# Variants of a nanobody designed against a DUF429 domain-containing protein

The target, a DUF429 domain-containing protein: MPYGTLPVVVGIDLAGSPRRPTGLCLLDGTRAVTSVAFGDEEILALVKLARPAIVPIDAPLSLPSGRRSIHARTGEHLRECDRELLRRKIRFFPITLGPMRMLTARGLALKRRLVKMDYRPVECYPGAAQDVWGLPRQHRDLFGLLAGLRRLGLRGLKKTATSDELDAATAALVGRWFLDGRGTMLGGEEGILVPVIAGCGRVV

The starting nanobody, numbered sequentially along its chain: EVQLVESGGGLVQPGRSLTLSCAASGFTFSVGLMGWYRQAPGKQRELVAAIVRKLIKYADSVKGRFTISRDNAKNSIYLQMNSLRPEDTALYYCAAWLDSRDRWYWGQGTQVTVSS

Folding the sequences together gives this model.
């Protein structure tokens, strides 16, 4: 990447309901600005403000092959990207698990809007990225996660950043790594974006 | 009906300050994307500053000199322009983007002229 022309990234830690906070991170160069939002209109307004090259989202953005609705009582429960997580022994919740159904429905709807607006949403799992980078997950050590993201080059993260905000910052950094050629999609084009550390492969 | 009404433009000398105001109506102000754009003669309209909730974006050419702010009680945004330069001369537009209609709405514009 040329100096001073790095693409903007917006990372999203999507909540399953607009009544709960969604984490947002605008990454411009190395400067990360985080916030929370609630409704989809607010999320879309923030993306429109930033005009990001890519939008990594912590939510399922696809259904298993052959499943037409997350709400259906039958059909496949695992996507190919989920099976890739299983093979790597990365812990996750299936998208058909009760609370995950609401998050998945919201993620699919947000993806459709973002694609219609000509943005590039991609699924991201901050926990997997944190594992790859050797960072603690937010529920185990929030300060350690903050310090680790700073060591990876993010500037502007506040000590008061919430877990939602730091997961959004993780997602934004994964998007940055992907644009730099340091990421891969697990489970095909509609899979989960994860970072890749050169010369050693994935920790997990 | 969405309406955006700018005020505060004028003729000022380089190095001086101006404050632009934009009163908005006809939509839910508190969650909207709002901003200031400008267009100089012979140039394309460009972003100056924009705000959604607490997130703010500035054009590089105005960082450190201009400040956007929002007053939800008055349904208004402001642009404080300090250390004005001749290249800031332009027609300044208030703008709002509404996701429900996926479109931008514009005011009539207010002229700012910075000259000796």
């Amino acid at each position: 990447m040329p100096y001073g022309t790095l693409p903007v990234v917006v990372g999203i830690d999507l909540a399953g309901s607009p009544r709960r906070p969604t984490g947002l991170c605008l990454l411009d160069g190395t400067r990360a600005v985080t916030s929370v939002a609630f409704g989809d209109e607010e999320i879309l307004a923030l993306v429109k403000l930033a005009r990001p090259a890519i939008v990594p989202i912590d939510a399922p953005l696809s259904l298993p092959s052959g499943r037409r609705s997350i709400h259906a009582r039958t059909g496949e429960h695992l996507r190919e990207c989920d099976r890739e997580l299983l093979r790597r022994k990365i812990r996750f919740f299936p998208i058909t698990l009760g609370p995950m159904r609401m998050l998945t429905a919201r993620g699919l709807a947000l993806k459709r809007r973002l694609v219609k607006m000509d943005y590039r949403p991609v699924e991201c799992y901050p926990g997997a990225a944190q594992d790859v980078w050797g960072l603690p997950r937010q529920h185990r050590d929030l300060f350690g996660l903050l310090a680790g993201l700073r060591r990876l080059g993010l500037r502007g993260l506040k000590k008061t950043a919430t877990s939602d905000e730091l997961d959004a910052a993780t997602a934004a950094l994964v998007g940055r790594w992907f644009l730099d050629g340091r990421g891969t999609m697990l489970g095909g084009e509609e899979g989960i974006l994860v970072p890749v550390i050169a010369g050693c492969g994935r920790v997990v | 009906e969405v309406q955006l009404v700018e005020s505060g433009g004028g003729l000022v000398q380089p190095g001086r300050s101006l404050t632009l105001s934009c009163a908005a109506s006809g939509f839910t102000f508190s969650v909207g994307l709002m901003g200031w754009y400008r267009q100089a003669p012979g140039k394309q309209r460009e972003l100056v500053a924009a705000i959604v909730r607490k997130l703010i974006k500035y054009a590089d050419s105005v960082k450190g000199r201009f400040t956007i702010s929002r007053d939800n009680a008055k349904n208004s945004i402001y642009l404080q322009m300090n250390s004005l330069r001749p290249e800031d001369t332009a027609l300044y537009y208030c703008a709002a983007w509404l996701d429900s209609r996926d479109r931008w709405y514009w005011g009539q514009g207010t002229q700012v002229t910075v000259s000796s």

All structures and binding outcomes described here were computed, not measured.

(1) The first mutant was L33F+R53I+W97Y. Binder L33, in CDR1, lay against the target's helical K48 and L49; R53, in CDR2, formed a salt bridge with target E42; and W97, in CDR3, covered target L44, A45, K48 and M117. With the starting design as the baseline, the mutations lowered predicted affinity. No reliable binding geometry emerged, and the loss could not be assigned to any one change.

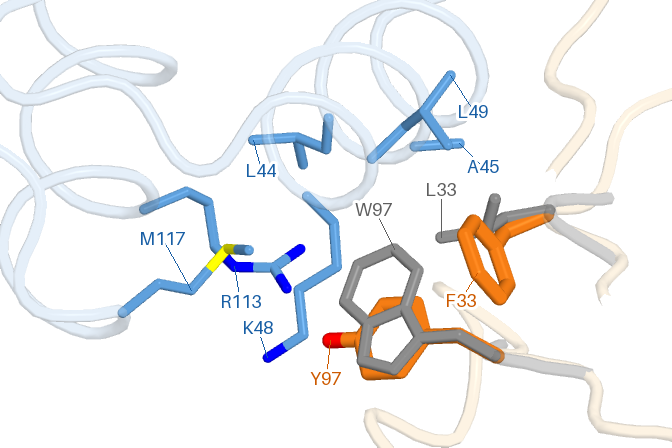
W97Y and L33F overlaid on the earlier pose near target L44, K48, L49 and M117, with old side chains gray, new ones orange and target residues blue. Throughout, dashed lines are the polar contacts of just the one model drawn; the text goes by what most predictions agree on, which may be fewer bonds.

(2) L33T+R53V+D102S altered the same leucine and arginine, along with CDR3 residue D102, which grazed target K48 and M117. The modelled interaction lost strength against the starting design. The mutant could not be placed with confidence, though its shorter side chains may have covered the target helix less fully.

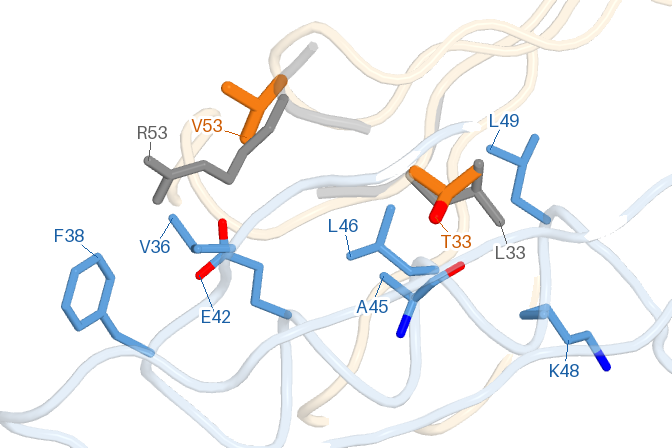
L33T and R53V overlaid on the earlier pose near target E42, K48 and L49.

(3) D99E+D102A changed two CDR3 aspartates, the peripheral D102 and D99, which rested on target E41 and hydrogen-bonded through its backbone to target R113. This variant lost predicted affinity. Its contacts were uncertain, but glutamate retained a negative charge and added length, possibly a poor match for the acidic E41.

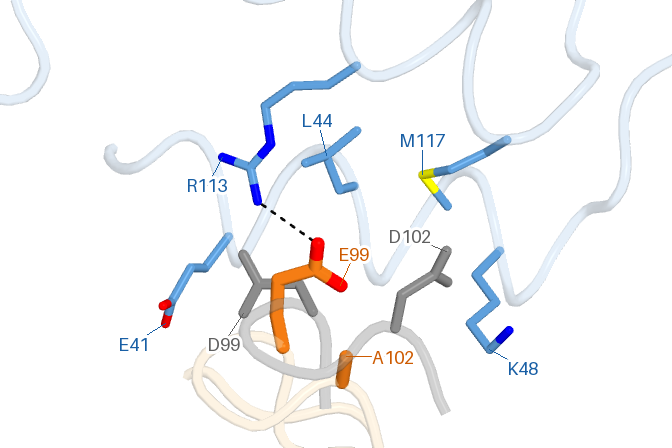
D99E and D102A with target E41, K48, R113 and M117.

(4) K57L replaced a CDR2 lysine that lay along target L49 and hydrogen-bonded to the backbone of target A50. The mutation was predicted to leave the binder less able to bind. No dependable pose was obtained. A leucine side chain cannot donate a hydrogen bond, so the lysine's polar tip probably mattered.

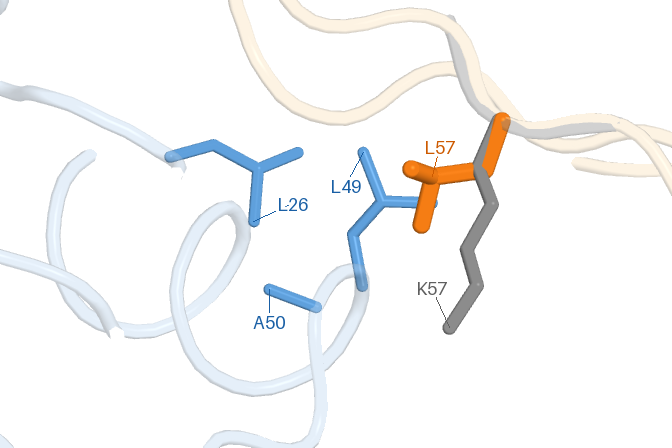
K57L overlaid on the earlier pose near target L26, L49 and A50.

(5) L33E+D99S exchanged the leucine beside target K48 and L49 and the aspartate beside target E41 and R113. Relative to the starting design, the pair lowered computed affinity. The binding mode was unresolved; placing a carboxylate against nonpolar L49 may have been costly, although the serine's effect could not be separated.

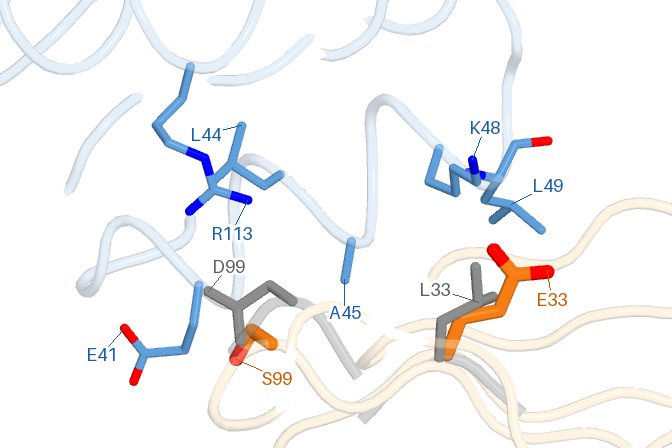
D99S and L33E overlaid on the earlier pose near target E41, K48, L49 and R113.

(6) A50L+R53Q+K57N lay wholly in CDR2, where binder A50 skimmed target L49, R53 paired with target E42, and K57 met target L49 and A50. The predicted interaction was weaker than that of the starting design. No trustworthy contacts could be read, but the result agreed with the earlier cost of replacing K57.

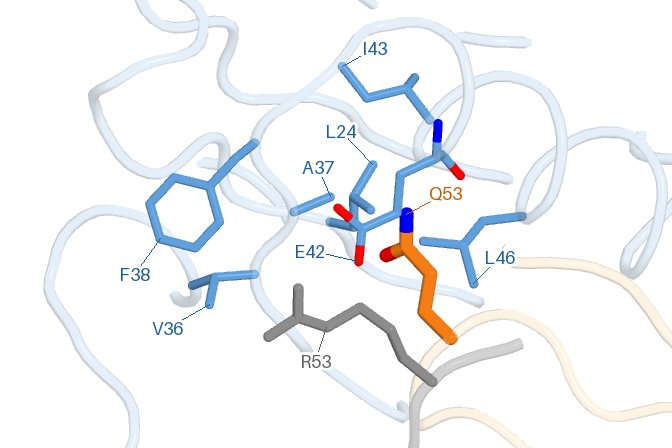
R53Q overlaid on the earlier pose near target V36, E42 and L46.

(7) W97Y alone replaced the tryptophan spanning target L44, A45, K48 and M117. The variant lost modelled affinity. Its pose was uncertain, but aromatic character was apparently insufficient: this helical patch seemed to need the broader, less polar indole.

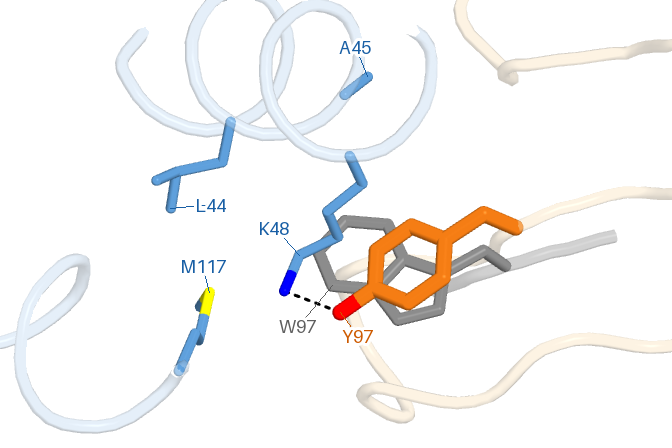
W97Y with target L44, A45, K48 and M117.

(8) L55F changed a CDR2 leucine that touched the target's strand residues V33 and S35 and its helical L46. The mutation was predicted to leave the binder far better able to bind. Phenylalanine kept those contacts and also reached target L24, L26 and T34, probably filling a largely hydrophobic recess between strands and helix more completely. This mutant became the best design so far, and L55F was carried forward.

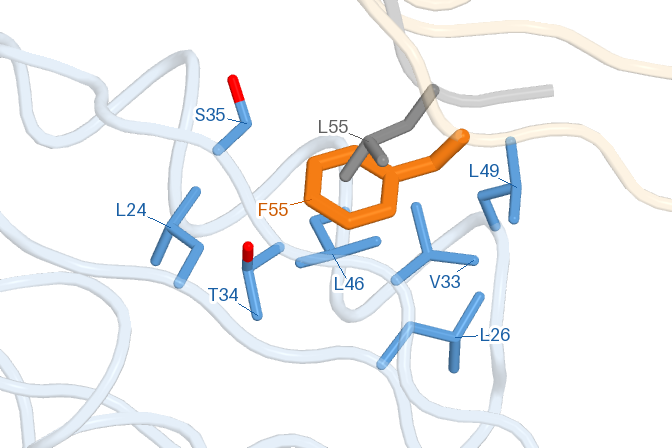
L55F with target L24, L26, V33, T34, S35 and L46.

(9) F55R substituted arginine for the ring lying among target L24, L26, V33, T34, S35 and L46. With the best design so far as the baseline, it sharply lowered predicted affinity. The complex had no well-defined geometry, plausibly because these mostly nonpolar surroundings could not compensate a buried charge.

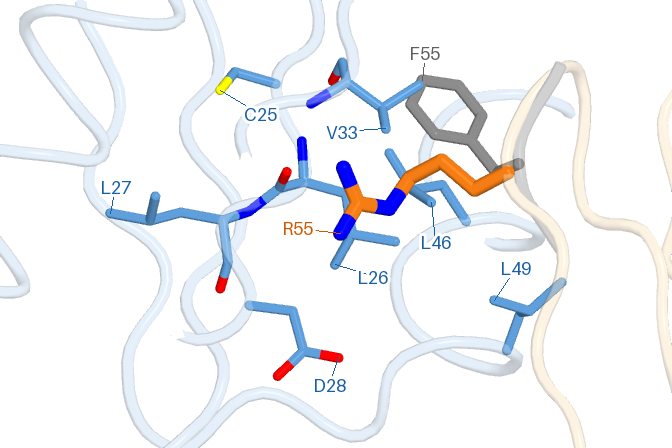
F55R overlaid on the earlier pose near target L26, V33 and L46.

(10) W97D put aspartate in place of the tryptophan on target L44, A45, K48 and M117. The computed interaction lost much of its strength against the best design so far. The aspartate formed a salt bridge with K48, but the packing disappeared. An ion pair was apparently a poor exchange for a broad nonpolar contact.

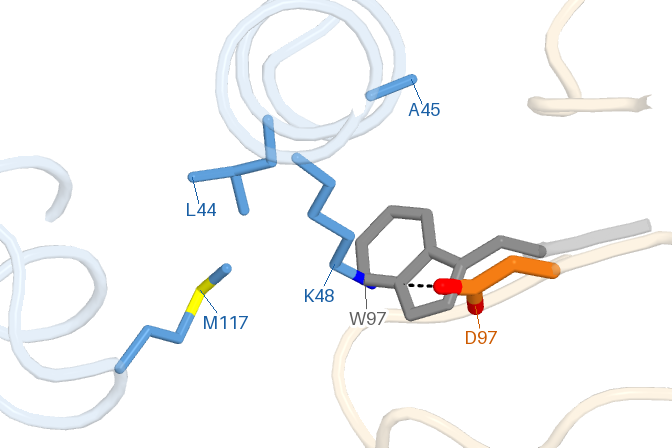
W97D with target L44, A45, K48 and M117.

(11) The next mutant was L33W+R53S+W104E. Binder L33 met target K48 and L49, R53 now bonded to the backbone of target V36 as well as to E42, and W104, in CDR3, brushed K48. The variant lost considerable predicted affinity. W33 contacted target A45 and L49 but not K48, S53 made only a hydrogen bond to E42, and E104 stayed marginal. Binder V31 also lost contact with E42, suggesting that the mutations together disturbed the fit along the helix.

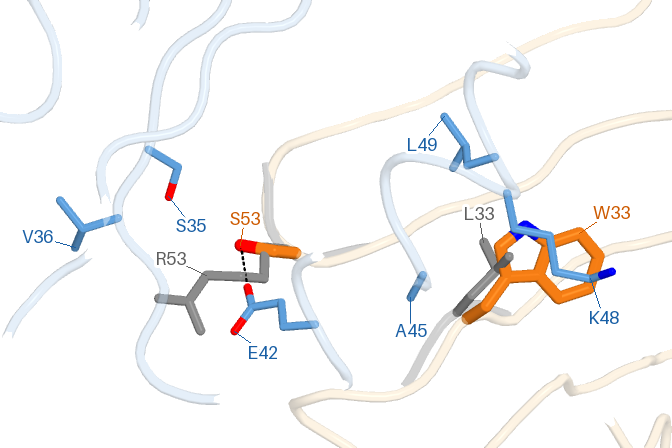
L33W and R53S with target V36, E42, A45, K48 and L49.

(12) R53Y+K54Y replaced the arginine bonded to target V36 and E42 and its CDR2 neighbor, which lightly touched target V33, T34 and S35. The pair was expected to leave the binder far less able to bind. Y53 found no lasting contact, Y54 only grazed S35, and binder F55 lost target T34. The two bulky rings seemed to sacrifice polar bonds without supplying packing in return.

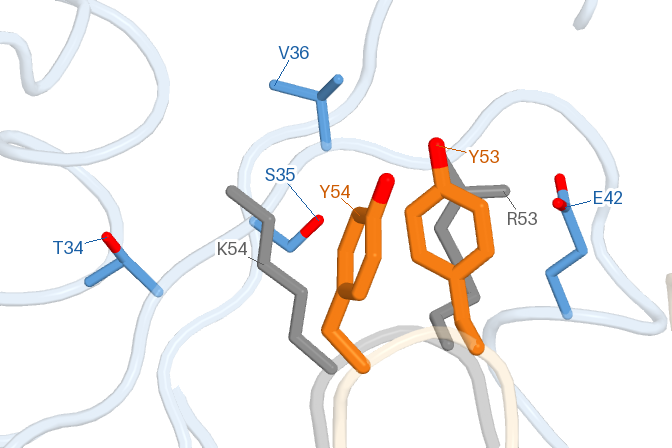
R53Y and K54Y with target T34, S35, V36 and E42.

(13) V31I lengthened a CDR1 valine resting on target E42. Compared with the best design so far, it kept predicted affinity near baseline. Isoleucine also reached target E41, and binder K54 settled against target V33, but these added contacts brought no evident benefit. The mutation was not retained.

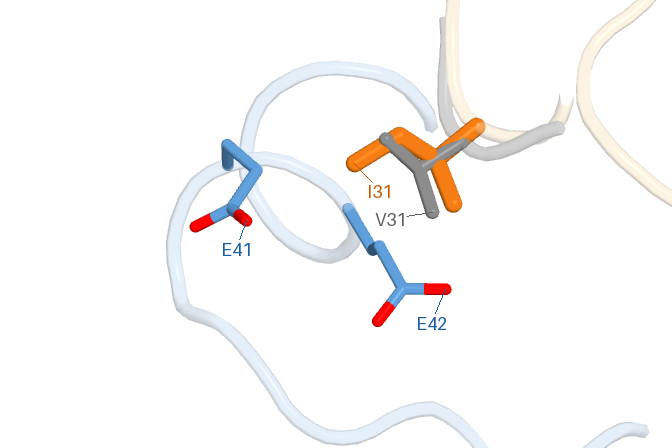
V31I with target E41 and E42.

(14) G32A+D99A changed a CDR1 glycine with no persistent target contact and an aspartate that by now only brushed target R113. The modelled interaction gained strength over the best design so far. A99 fitted against target E41 and L44 and made a backbone hydrogen bond to R113, while A32 still lacked a steady partner. Removing a negative charge near E41 was a likely reason, although A32 might have stiffened its loop. Both mutations were carried forward.

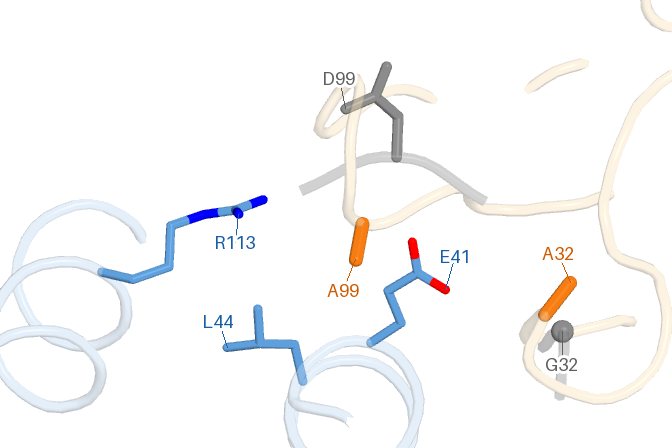
D99A and G32A with target E41, L44 and R113.

(15) F55A+W97I+A99Y altered the phenylalanine in the target's recess, the tryptophan on its helical patch, and the alanine beside target E41, L44 and R113. The variant suffered a large loss of predicted affinity. No convincing pose remained. Shrinking both aromatic residues probably removed much of the packing, and tyrosine may have crowded position 99, but their separate effects were unknown.

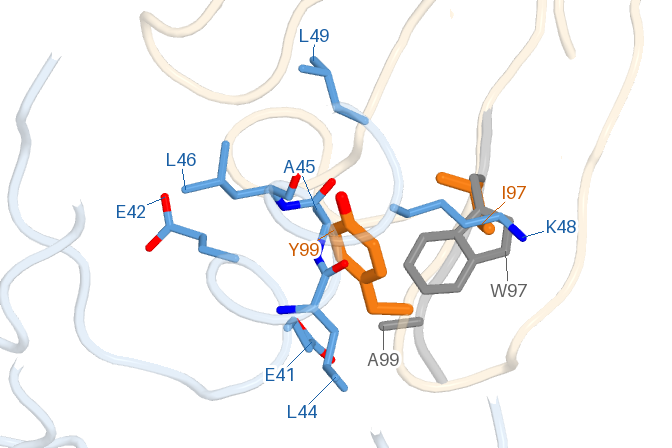
A99Y and W97I overlaid on the earlier pose near target E41, L44, A45 and K48.

(16) L33F+R53L+K54N replaced the leucine then touching target A45, K48 and L49, the arginine bonded to target V36 and E42, and the lysine skirting target V33, T34 and S35. The mutations were predicted to leave the binder better able to bind, and all were kept. F33 lay on K48 and L49, L53 rested on E42 without the arginine's polar bonds, and N54 hydrogen-bonded to S35 and the T34 backbone. Binder V52 also gained contact with target L46, and binder A99 a backbone hydrogen bond to target E41. The new bonds may have outweighed the lost salt bridge, although no mutation was isolated. L33F had also appeared in the first mutant, illustrating how little a combined result said about one component.

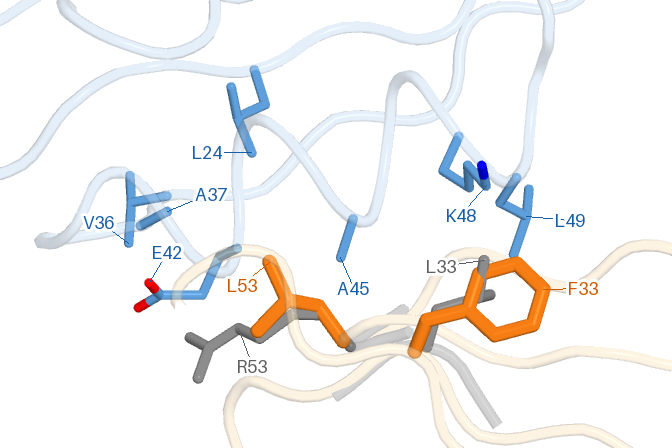
R53L and L33F with target V36, E42, K48 and L49.

The best design overall carried G32A+L33F+R53L+K54N+L55F+D99A, had a confidently modelled interface, and was predicted to bind far better than the start.

Its sequence was: EVQLVESGGGLVQPGRSLTLSCAASGFTFSVAFMGWYRQAPGKQRELVAAIVLNFIKYADSVKGRFTISRDNAKNSIYLQMNSLRPEDTALYYCAAWLASRDRWYWGQGTQVTVSS

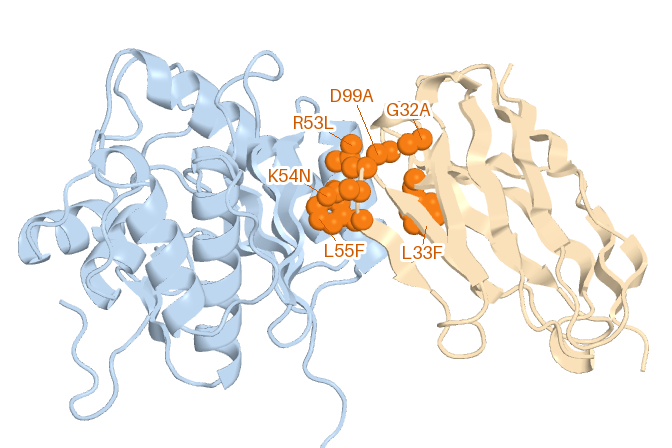
The whole final complex, with the target pale blue, the binder pale orange and side chains that differ from the start as orange spheres.

Against this target, the predictions favored two large aromatic anchors: binder F55 in the recess around target L24, L26, V33 and L46, and binder W97 across target L44, A45, K48 and M117. They also preferred lysine to leucine at binder position 57, where it could bond to the target backbone. With support only from combined mutations, they favored a small, uncharged residue at 99 beside target E41, nonpolar residues at 33 and 53 along the helix, and a short hydrogen-bonding residue at 54 beside the strand; the salt bridge to target E42 was dispensable in that setting. They disfavored charged or smaller residues at either anchor and, less certainly, polar residues at 33 or paired tyrosines at 53 and 54.